Student: The target is a DUF448 domain-containing protein from Helicobacter: MRNPKQTRMCIACRKRFHQSLILRLQAREAVLCVFSGSGRSFYVCKECQANPKTLKSITKRYKILEVSEGVNTIWKK

The starting nanobody, numbered sequentially, is: QVQLVESGGGLVQPGGSLRLSCAASRSLDSSYQVGWYRQAPGKERESVASHLFGVITAYADSVKGRFTISRDNAKNTVYLQMNSLKPEDTAVYYCTTLDSSTWERSWGQGTQVTVSS

Co-folded model of the target and the binder:
């Protein structure tokens, strides 16, 4: 039984996942970054990370013009 | 490090078009994030258009629908097609690359675009 306070919604598929199983991201001045502890954030599940359309939708929604090293390292799997 | 040289700037009337070119000193494969920035007098440099992971084009809201980024890999050249130009597009335009393997960024020297009647 999952504790709903520990689940987060993937912004791409809208399904909920335990927070340990989902990537937390943020946009900083048009750069897509891994969450660094403050500011607004959003989540993307592992399945959606494998879908090439996910990054396109994120760049449109969050006005991303560049992807940081941290995201590039994690996402390319 | 990549050497970048911009060209194609100039003076144009509102509603006009220009195509900027950025010649790179080496091949730019899909590991490069490639983009155009601009800086108007008294303002901070801002990102205008990007080509990410070889497949995704992205644009600042202020230029969406008017500007198009493209690449010619055979010529190691990146382009910015600018249509329906407005006075607020007046700026120095810079080509930039970010190497995703080394995280080294390179900038061109810039090319001036002036939109004035």

Tutor: Every structure and effect here is computed, with outcomes drawn from comparing predicted interfaces rather than from measurements.

Student: Does F53Q, in CDR2, make the binder worse than the starting baseline?

Tutor: Yes, it is predicted to bind worse. F53 rests against the target's L55 and V67, and with glutamine no reliable binding position emerges. A polar amide probably suits those hydrophobic neighbors poorly.

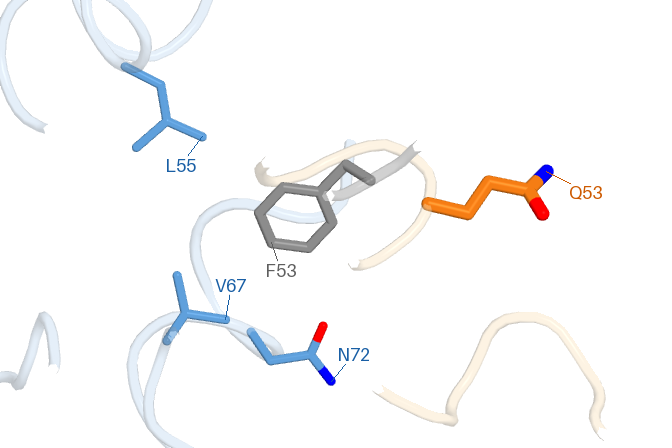
F53Q beside target L55, V67 and N72, with the old side chain gray, the new one orange and target residues blue. Each close-up shows one of several predicted models, with close polar atoms joined by dashes; the description keeps to bonds found in a majority of the models.

Student: Would V55D+I56V, also in CDR2, be preferred over the baseline?

Tutor: Yes, it is predicted to bind better and becomes the baseline. Binder position 55 has no lasting contact either way. The smaller V56 keeps isoleucine's contact with target L55 and adds target K56. Binder F53 gains target N72 and W75, while binder L52 trades target L65 for E66. The loop may settle more snugly, though neither edit can be credited alone.

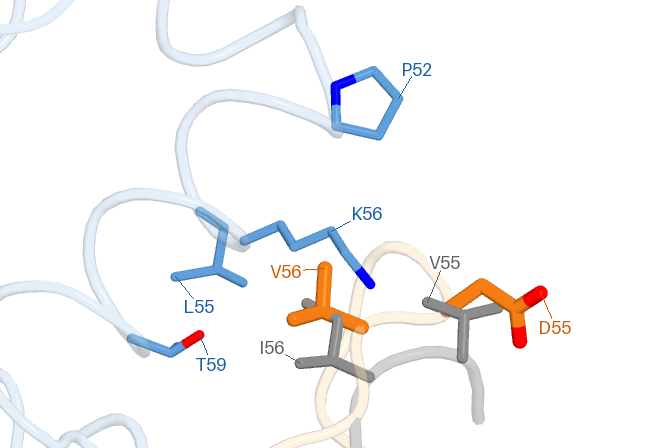
V55D+I56V with target P52, L55, K56 and T59.

Student: How does F53Y+S100K, spanning CDR2 and CDR3, alter the interaction?

Tutor: The modelled interaction is greatly diminished, with no dependable placement of the binder. F53 lay against target L55, V67, N72 and W75, while S100 grazed N72. The added hydroxyl or the long, charged lysine could be responsible.

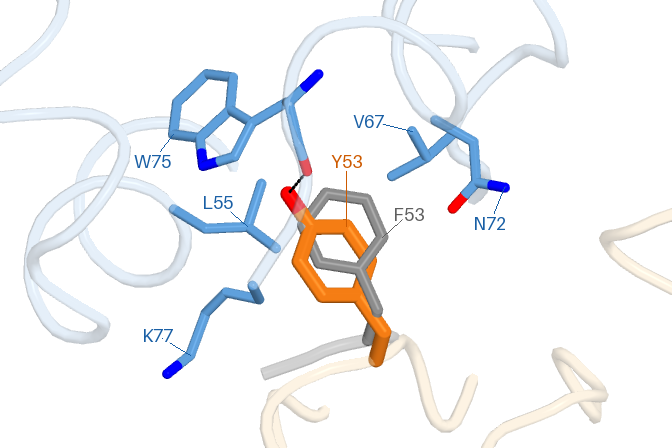
F53Y with target L55, V67, N72, W75 and K77.

Student: Is the binder worse with S100I alone?

Tutor: Yes, predicted binding is weaker. Isoleucine presses against target N72 and K76, but binder Q33, S50 and L98 lose their packing on target V67, L65 and E66, respectively. Its bulk may nudge the rest of the interface out of place.

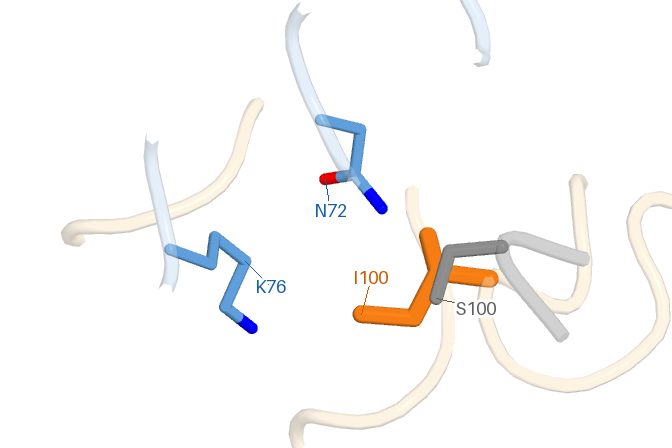
S100I with target N72 and K76.

Student: Would T57L, in CDR2, be preferred?

Tutor: No, the baseline is predicted to bind better. Threonine brushes target T59, whereas leucine finds no lasting partner, and binder Q33, S50 and L98 lose the same packing as with S100I. A small polar residue may support this loop better.

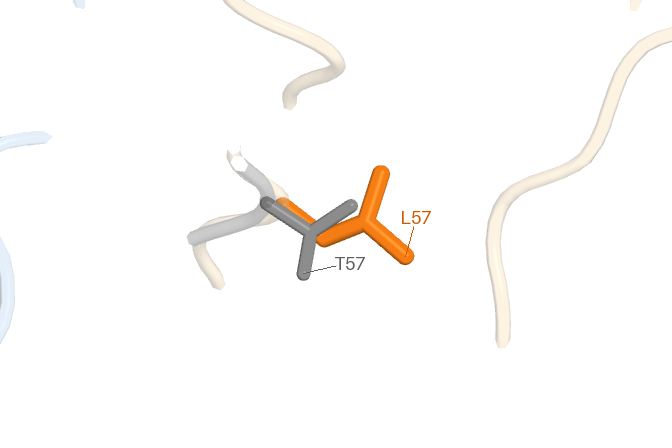
T57L, with no target residue close enough to draw.

Student: What does S50Q, in CDR2, do to the interaction?

Tutor: It leaves predicted binding about the same, so S50 stays. Serine packs against target L65 and hydrogen-bonds to its backbone, while glutamine only skims it. Binder Q33 also loses target V67, and binder L52 loses E66. New contacts may compensate: binder F53 reaches target K76, and the backbone of binder S100 bonds to N72.

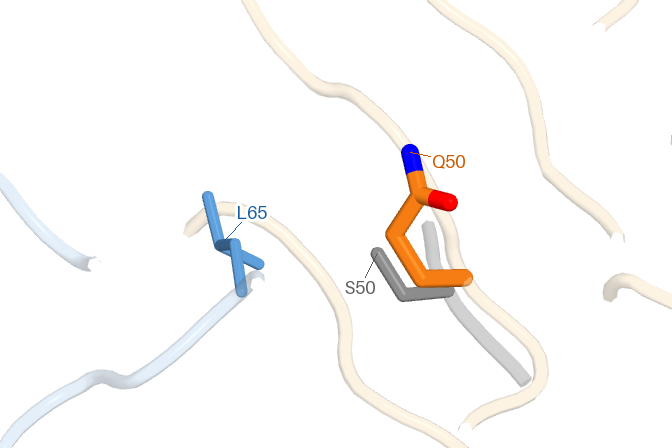
S50Q with target L65.

Student: Does A58I, in CDR2, make a worse binder?

Tutor: Yes, far worse in the prediction, which gives no trustworthy bound arrangement. Alanine sits against target L65, and there is probably too little room for a branched side chain, even a hydrophobic one.

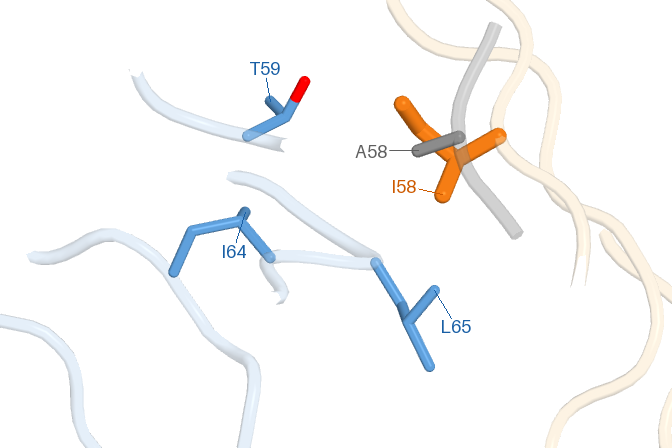
A58I with target T59, I64 and L65.

Student: Would Q33L, in CDR1, be favored?

Tutor: Yes, it is expected to bind better and is carried forward. Leucine only grazes target V67, giving up glutamine's packing and its hydrogen bond to that backbone. Meanwhile, binder L52 moves from target E66 to L55, binder F53 trades N72 for K76, and the backbone of binder S100 bonds to N72. Binder S50 stops packing on L65. The benefit may come from this rearrangement.

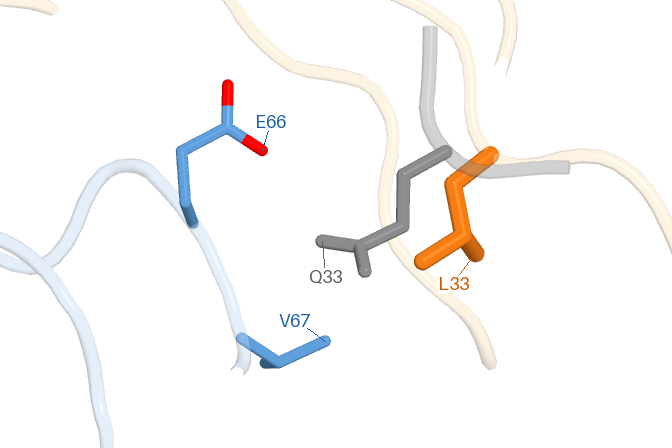
Q33L with target E66 and V67.

Student: How does G54N+W103I, in CDR2 and CDR3, affect the interaction?

Tutor: The predicted interaction is greatly diminished. N54 packs against target P52, which glycine hardly reached, but I103 keeps only E69 from tryptophan's spread across target V67, S68, E69 and N72. Binder D61 loses packing on target K63, and binder S100 its backbone bond to N72. Binder L33 and L98 gain contacts, apparently not enough. Either edit could be at fault.

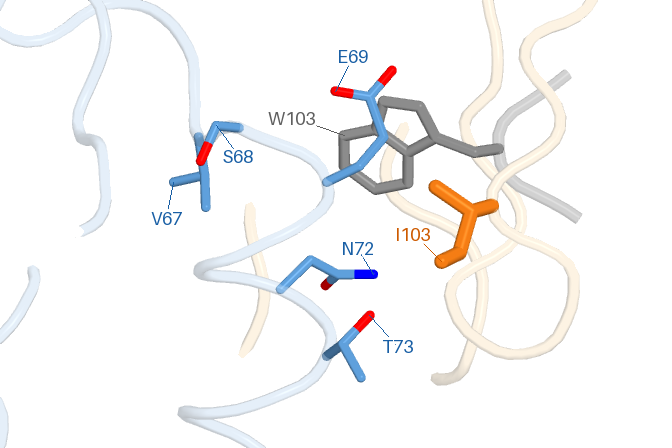
W103I with target V67, S68, E69, N72 and T73.

Student: Is the binder worse after Y32F, in CDR1?

Tutor: Yes, it is predicted to bind worse. The edit removes a hydroxyl, but neither ring touches the target consistently, so the contacts don't explain the loss.

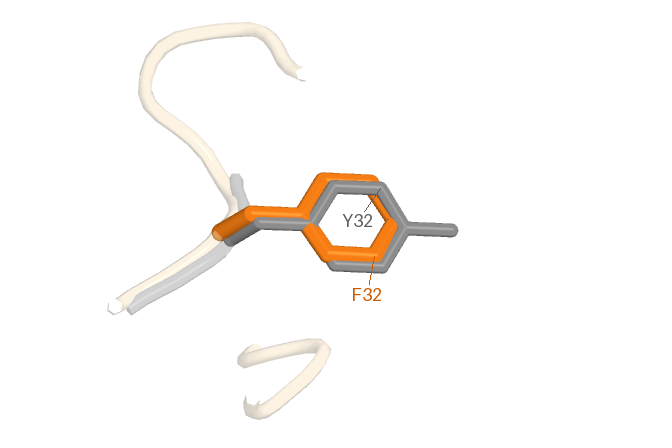
Y32F, with no target residue near enough to show.

Student: Would L98R, in CDR3, be preferred?

Tutor: Yes, predicted binding improves, making this the baseline. Neither leucine nor arginine holds a lasting target contact here. Positive charge might suit the target's acidic E66 and E69 from a distance, but that is conjecture.

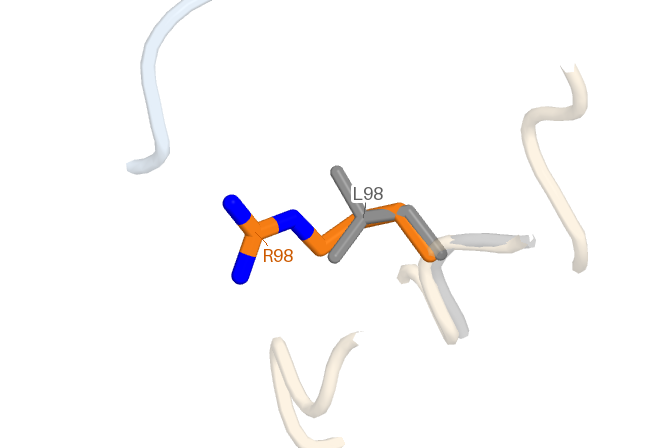
L98R, with no target residue within drawing range.

Student: How does S100W change the interaction?

Tutor: The computed interaction is much weaker. In this baseline, serine hydrogen-bonds to target K76 and, through its backbone, to N72. Tryptophan loses both bonds and merely leans on K76. Together with S100I, this suggests the site favors something small and polar.

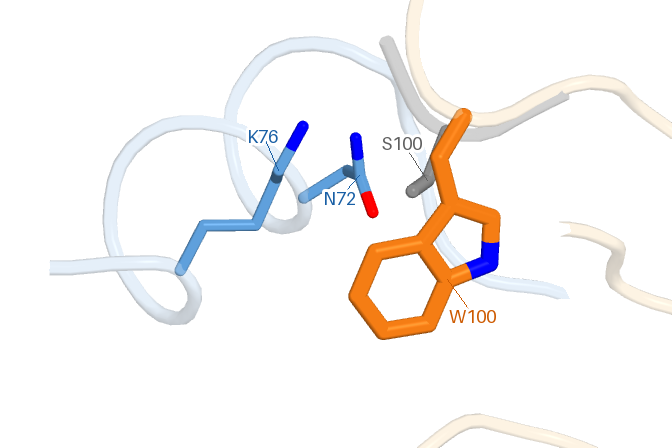
S100W with target N72 and K76.

Student: Does L52H, in CDR2, make the binder worse?

Tutor: Yes, it is predicted to bind far worse, with no convincing placement. Leucine lightly touches target L55, T59, L65, E66 and V67. A rigid, polar ring probably fits badly in that largely hydrophobic space, so even light contacts can mark a sensitive position.

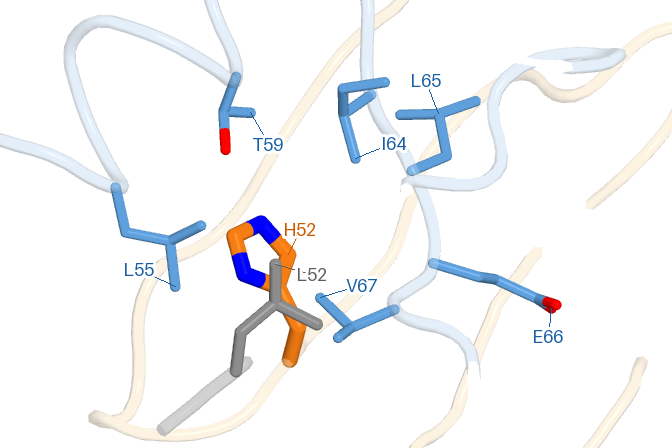
L52H with target L55, T59, I64, L65, E66 and V67.

Student: Would S30T, in CDR1, be preferred?

Tutor: No, neither is predicted to bind better, so S30 stays. Serine just brushes target K76, and threonine has no regular contact. This position seems peripheral.

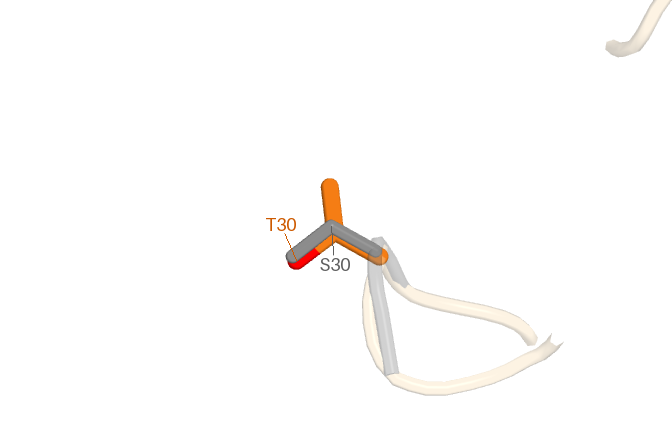
S30T, with no target residue close enough to appear.

Student: What does W103R do to the interaction?

Tutor: The modelled interaction is enhanced, and this becomes the baseline. Arginine gives up tryptophan's packing on target V67, S68 and N72, but keeps E69 and forms a salt bridge with it. Binder Y32 now covers target V67 and N72, and binder L33 meets E66, although binder F53 loses K76 and binder S100 loses its earlier hydrogen bonds. Charge pairing, with Y32 taking over some packing, plausibly outweighs those losses.

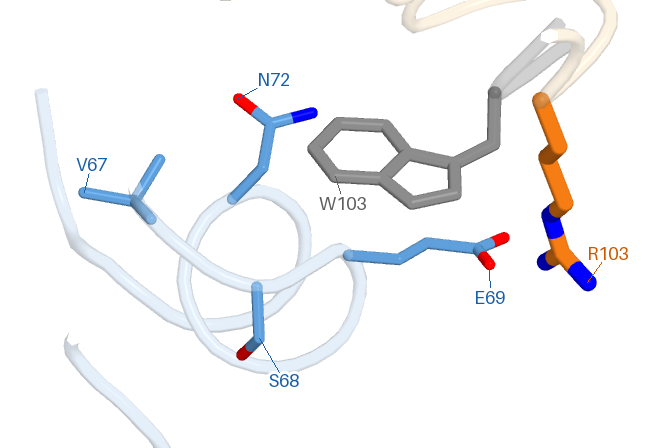
W103R with target V67, S68, E69 and N72.

Student: On this baseline, does Y32F make the binder worse?

Tutor: No, predicted binding is about the same, so Y32 stays. Both rings lie against target V67 and N72, suggesting that the hydroxyl adds little in this arrangement. The same edit hurt earlier, so its effect depends on the surrounding design.

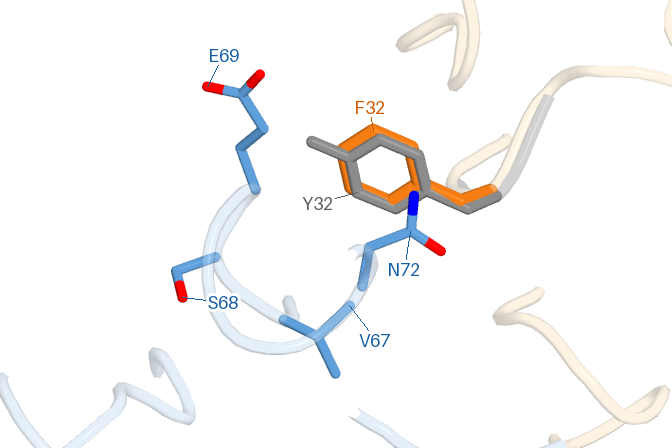
Y32F with target V67, S68, E69 and N72.

Student: Which design is best overall?

Tutor: The one carrying Q33L+V55D+I56V+L98R+W103R, which has a confidently modelled interface and is predicted to bind far better than the start: QVQLVESGGGLVQPGGSLRLSCAASRSLDSSYLVGWYRQAPGKERESVASHLFGDVTAYADSVKGRFTISRDNAKNTVYLQMNSLKPEDTAVYYCTTRDSSTRERSWGQGTQVTVSS

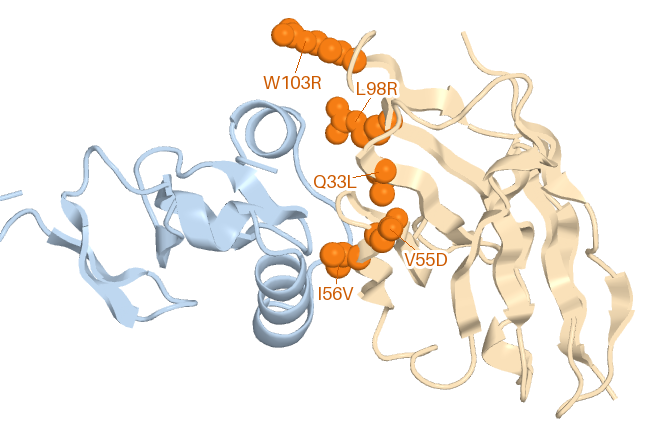
The final complex, with the target pale blue, the binder pale orange and side chains that differ from the start as orange spheres.

Student: What does this target want from a binder?

Tutor: The predictions favor a closely fitting hydrophobic CDR2. Binder L52, F53 and V56 gather around target L55, with F53 also covering V67, W75 and K77, while the small A58 fits against T59 and L65. Binder Y32 supplies an aromatic ring for target V67 and N72, and leucine is preferred to glutamine at binder position 33.

They also favor complementary charges: binder R103 with target E69, binder R105 with target E66, and binder D61 with target K63. Arginine at binder position 98 helps without a direct contact. Hydroxyl-bearing residues complete the interface, with binder Y37, S50, T57 and S100 hydrogen-bonding to target E66, the L65 backbone, K56 and N72, respectively.

The predictions argue against polar replacements at binder positions 52 and 53, and against larger hydrophobic side chains at 57, 58 and 100.